The binder covers a patch on a death domain-containing protein from Clostridia, where loops with exposed backbone and an aromatic ring lie beside a helix bearing acidic, aromatic and basic side chains.

Target sequence: MKPEKNQGGLLIRLQELAGCQYLSDLHNSFYIEDVLYALRRINIASYSLDEWREAIRYILGEDLECGSGVEAVEMLIKKLRDV

Starting binder, a 94-residue minibinder: SDLTDDEIADFVRDRIRNMFRAAVRRYRTGMREASSGAEADEVRDFFYRRLARIRRYWNDFADELAREEGNPRLARRIRRITRELRRAALAAIQ

A model of the two together, with the target as the first chain:
Amino acid sequence: MKPEKNQGGLLIRLQELAGCQYLSDLHNSFYIEDVLYALRRINIASYSLDEWREAIRYILGEDLECGSGVEAVEMLIKKLRDV
Amino acid sequence: SDLTDDEIADFVRDRIRNMFRAAVRRYRTGMREASSGAEADEVRDFFYRRLARIRRYWNDFADELAREEGNPRLARRIRRITRELRRAALAAIQ
């Protein structure tokens, strides 16, 4: 069995920083403050724009456009605070 | 197919334990990485807020079991488990 490369690491890293037991906890409203904490600590530049677009879809359940990781983080923070 | 009260309590205990343990781990990491008193204060404040949120979440779950599901015995067990594990988390950061 060959070692697997860490793929789609953004959601896993957010899960780790938020302290979530399951990936699906990332879109559970109980964890909103924890996800906000993770967004403030994540290294934005380490992840591709496609990864950020996927994170928006997964966490918010919406197809929102973003042109950069910084914009994605700003959008996520704004949307999570409005819930 | 149906879970007994003991099976539900075991699943819930594991879930509660993981939530409090994650809070303790984040506290420890945050305190180790804090480079100022303000950062350390933020880490501490976040820890206490998270513990309060965990307690409220599981007390609300217990309230639903008592009122909506008619199972006040299981509700009391879950409140007791939550209280005990919260106490352990507080002790872990002393």

The target's loops present Gly19, Gln21 and Phe30, while the helix runs from acidic Glu33 and Asp34, past Tyr37, to basic Arg40 and Arg41. The binder meets them with its helices 1 and 2. All structures and outcomes here are computed rather than measured, with each change judged from the predicted interface. Each design is built on the best so far, called the reference, and compared with it.

## Design 1: W58F

Binder Trp58, on helix 2, has no consistent contact with the target. Its replacement is predicted to be beneficial and is carried forward. Phe58 makes no lasting contact either, so the contacts do not explain the gain.

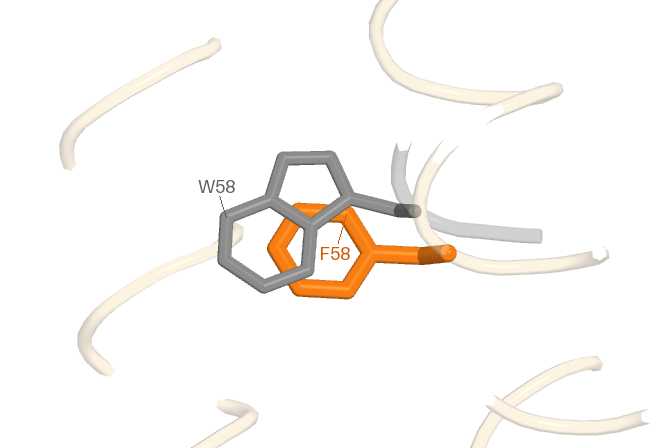
W58F, with the old side chain gray and the new one orange; target residues, blue in other close-ups, are too distant to appear. Throughout, dashed lines are the polar contacts of just the one model drawn; the description keeps to bonds found in a majority of the models.

## Design 2: R50K+Y57H+F58W

On binder helix 2, Arg50 forms a salt bridge with target Asp34, lies against Tyr31 and hydrogen-bonds to the backbone of Ala18 and Gly19. Binder Tyr57 rests on target Phe30, and Phe58 is off the interface. The combination is predicted to be deleterious. Lys50 keeps the salt bridge but loses the backbone bonds, and His57 still meets Phe30. Undoing the earlier gain at position 58 may account for some of the cost.

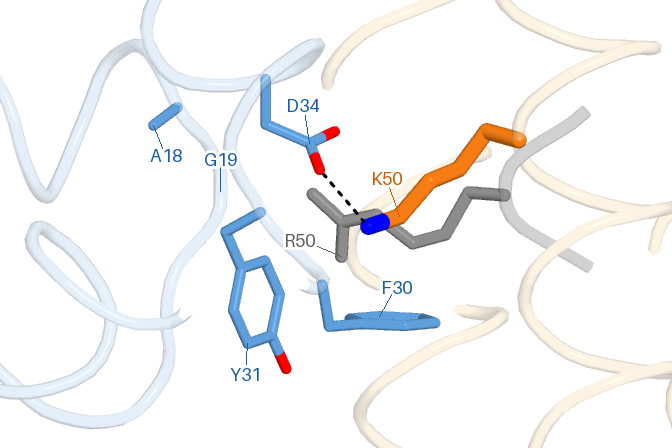
R50K beside target Ala18, Gly19, Tyr31 and Asp34.

## Design 3: A22L+F46Y+R50V

Binder Ala22, on helix 1, grazes target Gly19 and Gln21. On helix 2, Phe46 lies against target Glu33 and Tyr37, and Arg50 pairs with target Asp34. The predicted effect is deleterious. Leu22 fits more closely against the loop and Tyr46 hydrogen-bonds to Asp34, but Val50 hardly reaches that residue. Losing the salt bridge and backbone bonds at position 50 plausibly outweighs the additions.

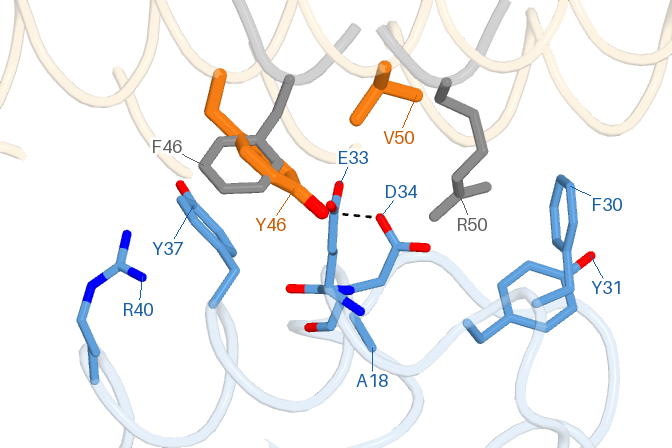
F46Y+R50V near target Glu33, Asp34 and Tyr37.

## Design 4: A22S+R26Y+E39H

On binder helix 1, Ala22 skims the target's Gly19 loop, while Arg26 bonds to the target's Ala18 backbone and pairs with Asp34. Binder Glu39, on helix 2, pairs with target Arg41. Together the replacements are predicted to be deleterious. Ser22 stays marginal, Tyr26 lies across target Leu17 to Gly19 and Tyr37, and His39 hydrogen-bonds to Tyr37 and Arg41. These contacts may not repay the lost salt bridges.

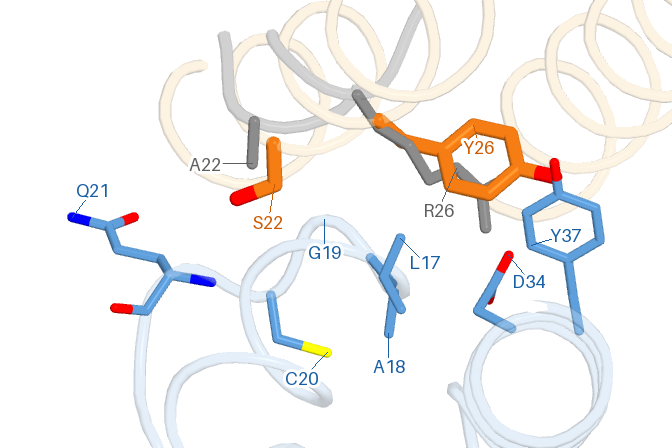
A22S+R26Y near target Leu17, Ala18, Gly19, Gln21 and Tyr37.

## Design 5: R25N+G30D+R50K

On binder helix 1, Arg25 brushes target Gln21 and Gly30 has no regular partner. Binder Arg50 links target Asp34 to the loop backbone. This design is predicted to be beneficial and becomes the reference.

Asp30 hydrogen-bonds to target Tyr37 and forms a salt bridge with Arg41. Lys50 keeps the Asp34 pairing and lies along target Phe30, while Asn25 is out of contact. A carboxylate beside the target's basic end is a likely source of the gain, though this design does not isolate it.

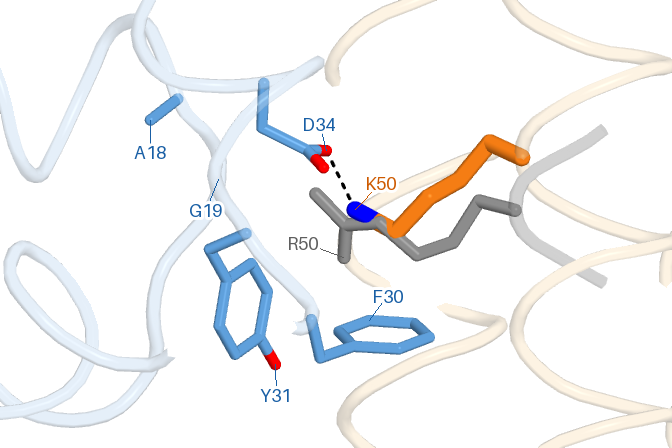
R50K among target Ala18, Gly19, Phe30, Tyr31 and Asp34.

## Design 6: D30H+V43L+F46Y+R53A

Binder Asp30 engages target Tyr37 and Arg41, which Val43 on helix 2 only grazes. Binder Phe46 covers target Asp34 and Tyr37, and binder Arg53 bonds to the target's Phe30 backbone while pairing with Glu33 and Asp34. The set is predicted to be strongly deleterious. The binder can no longer be placed reliably, perhaps because charge pairs vanish at both ends of the target helix.

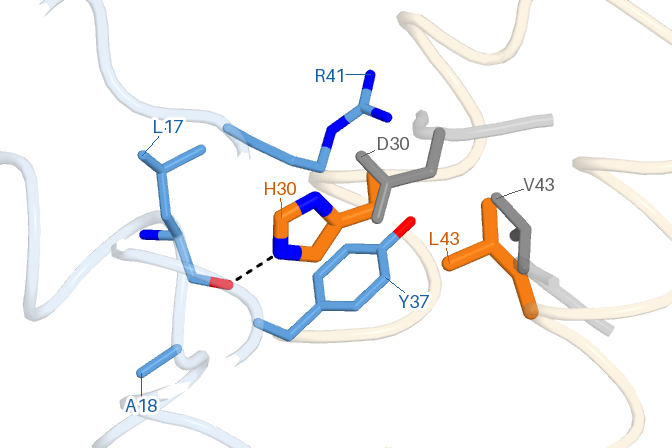
D30H+V43L near target Tyr37 and Arg41.

## Design 7: F46H

The binder's Phe46 ring sits against target Asp34 and Tyr37. Histidine here is predicted to be beneficial and joins the reference. His46 preserves both contacts and adds a hydrogen bond to Asp34. A polar ring probably suits this spot because it can lie against the tyrosine while also satisfying the carboxylate, which phenylalanine cannot do.

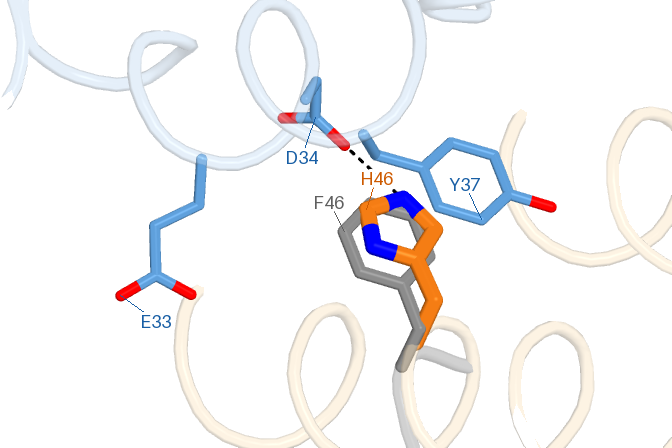
F46H beside target Glu33, Asp34 and Tyr37.

## Design 8: K50H

Binder Lys50 runs along target Phe30 and pairs with Asp34. This single replacement is predicted to be strongly deleterious, leaving the binder's placement uncertain. Histidine is shorter and mostly uncharged, so it probably cannot sustain the salt bridge that lysine and arginine both make.

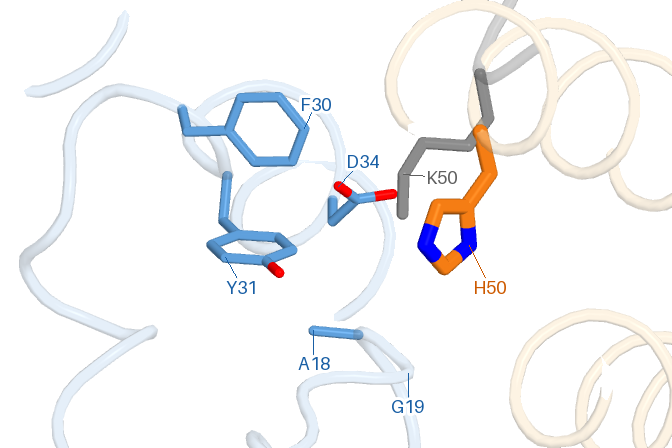
K50H near target Phe30, Tyr31 and Asp34.

## Design 9: V43Y

Binder Val43 lies just within reach of target Tyr37 and Arg41. The change is predicted to be neutral, and the reference stands. Tyr43 makes fuller contact with both, while Arg41 trades its salt bridge with binder Glu39 for one with binder Glu33 and lies near the like charge of binder Arg26. Gains and losses may cancel.

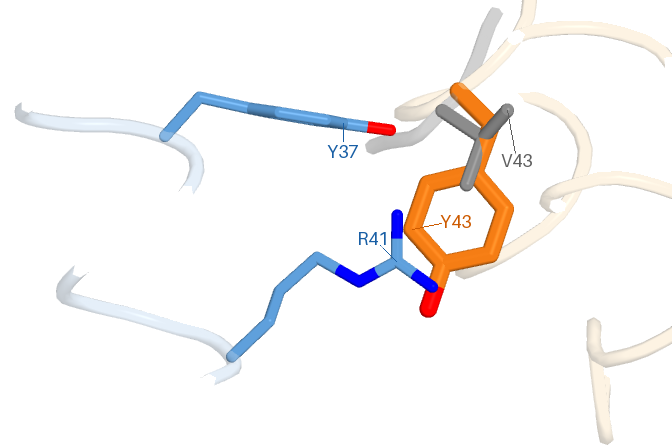
V43Y beside target Tyr37 and Arg41.

## Design 10: M19I+K50T+I54H

Target Phe30 is flanked by binder Met19 on helix 1 and by Lys50 and, loosely, Ile54 on helix 2. Replacing them is predicted to be strongly deleterious. His54 meets Phe30, but Ile19 loses contact and Thr50 only skims target Asp34. The missing salt bridge is a likely cause, possibly compounded by the loss at position 19.

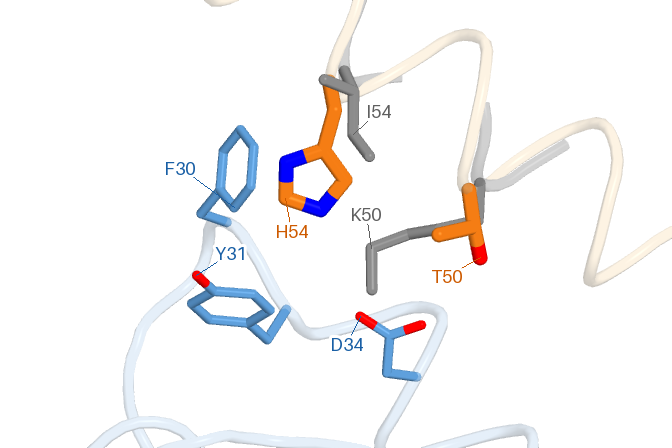
K50T+I54H near target Phe30, Tyr31 and Asp34.

## Design 11: R15I+M19F+K50A

Binder Arg15, on helix 1, brushes target Gln21. Binder Met19 and Lys50 touch target Phe30, with the lysine also paired to Asp34. The prediction is strongly deleterious, and no dependable complex emerges. Alanine cannot pair with Asp34, though the other replacements may share the blame.

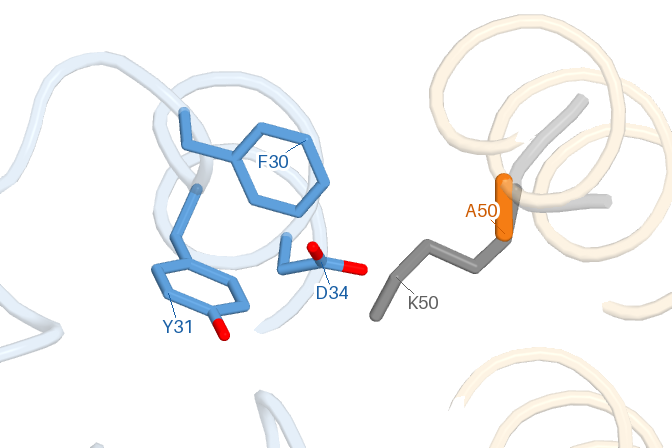
K50A near target Phe30, Tyr31 and Asp34.

## Design 12: M19W

Binder Met19 rests against target Phe30. Tryptophan in its place is predicted to be strongly deleterious. Trp19 still touches the ring, but binder Lys50 loses its own contact there, and binder Arg26 leaves target Leu17. The bulky, rigid indole may disturb a fit that flexible methionine allows.

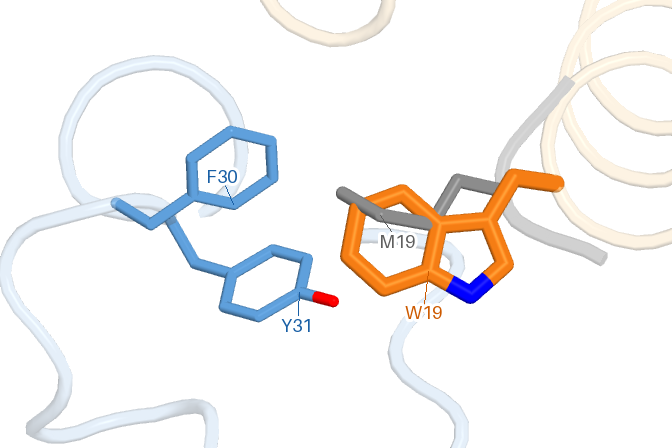
M19W beside target Phe30 and Tyr31.

## Design 13: A22E+E42P+R49E+R53I

Binder Ala22 and Arg49 lightly touch target Gly19 and Glu33, respectively. On binder helix 2, Glu42 pairs with target Arg40, and Arg53 with target Glu33 and Asp34. This design is predicted to be strongly deleterious and has no well-defined docking arrangement. Likely causes include lost salt bridges, repulsion between Glu49 and the target's acids, and a proline within the helix.

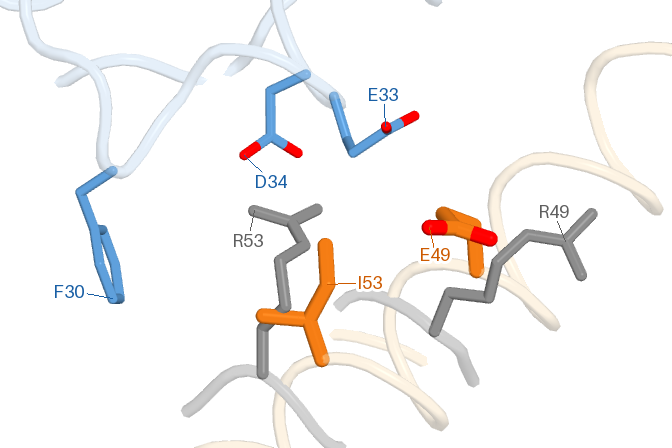
R49E+R53I near target Phe30, Glu33 and Asp34.

## Design 14: R26M

In the current reference, binder Arg26 hydrogen-bonds to the backbone of target Glu16 and leans on Leu17. The replacement is predicted to be strongly deleterious. Met26 touches target Gly19 instead, apparently giving up the backbone bond without adequate compensation.

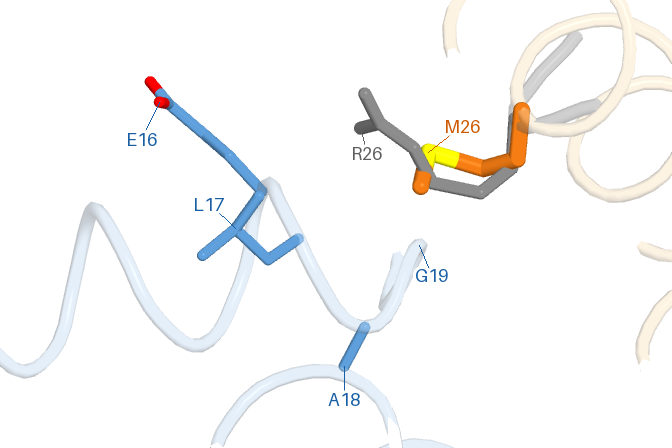
R26M beside target Glu16, Leu17, Ala18 and Gly19.

## Design 15: R26K

Binder Arg26, with its contacts to target Glu16 and Leu17, now becomes lysine. The effect is predicted to be deleterious, though less so than with methionine. Lys26 bonds to the backbone of both residues and touches target Gly19. Retaining a hydrogen-bond donor may soften the loss, but the contacts do not show why arginine fares better.

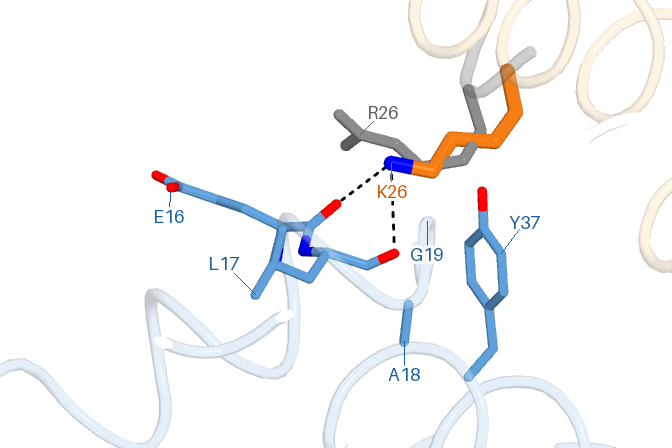
R26K near target Glu16, Leu17, Gly19 and Tyr37.

## Design 16: D30G+H46F+K50R

Binder Asp30 holds target Tyr37 and Arg41, while binder His46 and Lys50 converge on target Asp34. Restoring their starting residues is predicted to be strongly deleterious. Arg50 regains its bonds to the loop backbone, but Gly30 has no partner and Phe46 lacks the Asp34 hydrogen bond. This suggests that the polar contacts along the target helix are worth more than those recovered.

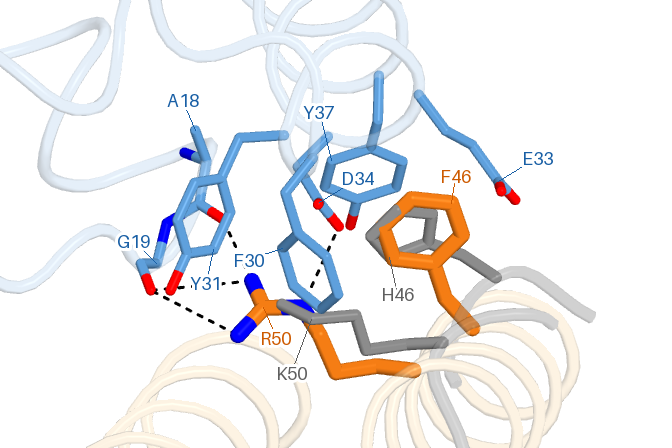
H46F+K50R near target Ala18, Gly19, Asp34 and Tyr37.

## Design 17: N25R+L51A+A52G+F61Y

Binder Asn25 on helix 1 and Leu51, Ala52 and Phe61 on helix 2 all lack persistent target contacts. Their replacement is predicted to be neutral and is not kept. The new residues also stay clear of the target, which probably explains the indifference and hints that R25N contributes little to design 5.

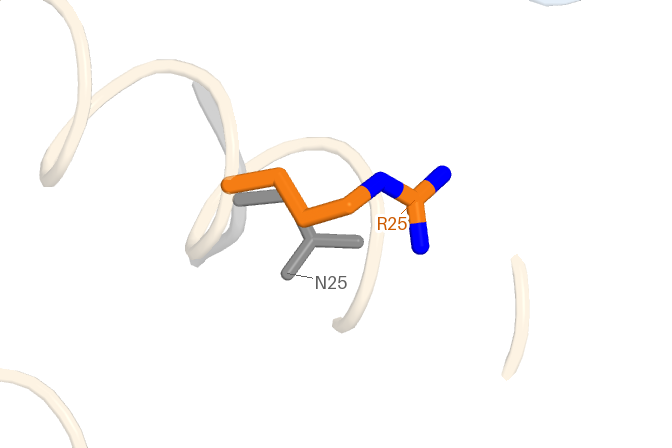
N25R, with no target residue near enough to draw.

## Design 18: D30Q

Binder Asp30 hydrogen-bonds to target Tyr37 and pairs with Arg41. Glutamine is predicted to be strongly deleterious, with no reliable placement of the binder. Its amide can still form hydrogen bonds, so aspartate's charge, its shorter reach, or both seem to matter.

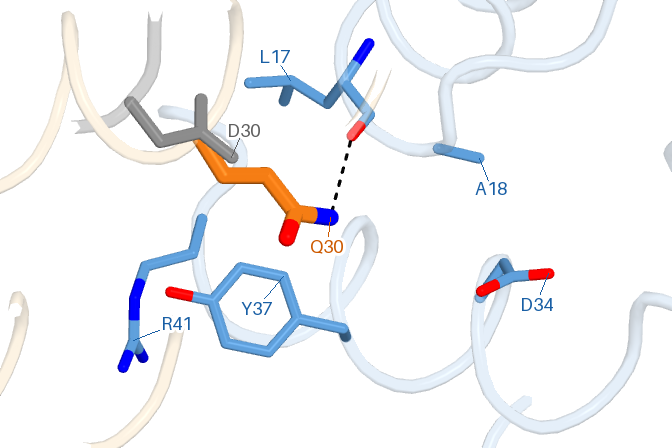
D30Q near target Tyr37 and Arg41.

## Design 19: A22L+R26V+A38E+E39D

Binder Ala22 grazes target Gly19, and binder Arg26 bonds to the target's Glu16 backbone. On helix 2, Ala38 is out of contact and Glu39 pairs with target Arg41. The combination is predicted to be beneficial and becomes the reference.

Leu22 settles against target Gly19 and Gln21, while Val26 only skims the surface. Glu38 has no partner, and Asp39 keeps the Arg41 salt bridge. Binder Glu42 now also reaches Arg41, and binder Asn18 regains contact with Gln21. These gains may offset the loss of Arg26, but no replacement is isolated.

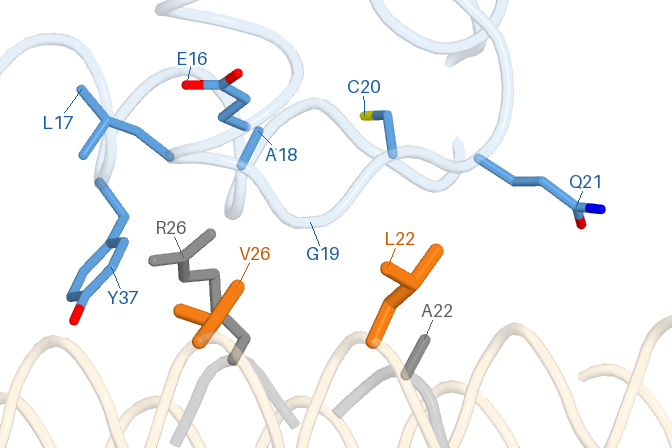
A22L+R26V near target Glu16, Leu17, Gly19 and Gln21.

## What the predictions favor

Design 19 is the best overall, with a confidently modelled interface predicted to be far better than the starting one. It carries A22L+R25N+R26V+G30D+A38E+E39D+F46H+R50K+W58F.

Final sequence: SDLTDDEIADFVRDRIRNMFRLAVNVYRTDMREASSGEDADEVRDHFYRKLARIRRYFNDFADELAREEGNPRLARRIRRITRELRRAALAAIQ

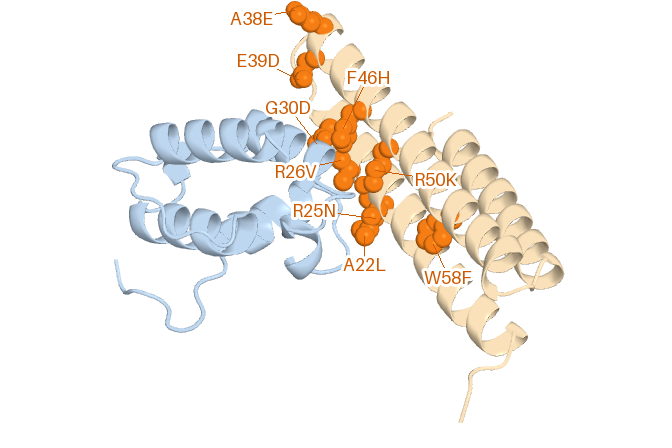
The final complex, with the target pale blue, the binder pale orange and side chains that differ from the start as orange spheres.

The predictions favor a binder that complements the charges along the target helix. At the acidic end, target Glu33 and Asp34 are met by binder Arg49, Lys50 and Arg53, with His46 adding a hydrogen-bonding ring between Asp34 and Tyr37. At the basic end, target Arg40 and Arg41 are met by binder Asp30, Asp39 and Glu42. Single replacements support a short acid at binder position 30, histidine at 46 and a long cation at 50. The case for the others rests on contacts and combined changes.

Over the loops, the favored design sets binder Met19 and Tyr57 against target Phe30, and binder Asn18 and Leu22 against the stretch from target Gly19 to Gln21. Away from the interface, phenylalanine is preferred to tryptophan at binder position 58.

The predictions argue against removing the charge at binder position 30 or 50, placing tryptophan at 19 and, less directly, losing Arg53. Position 26 appears to depend on context: methionine or lysine alone is costly, yet valine is accommodated alongside other replacements. Extra contact, as with Tyr43, does not by itself improve predicted binding.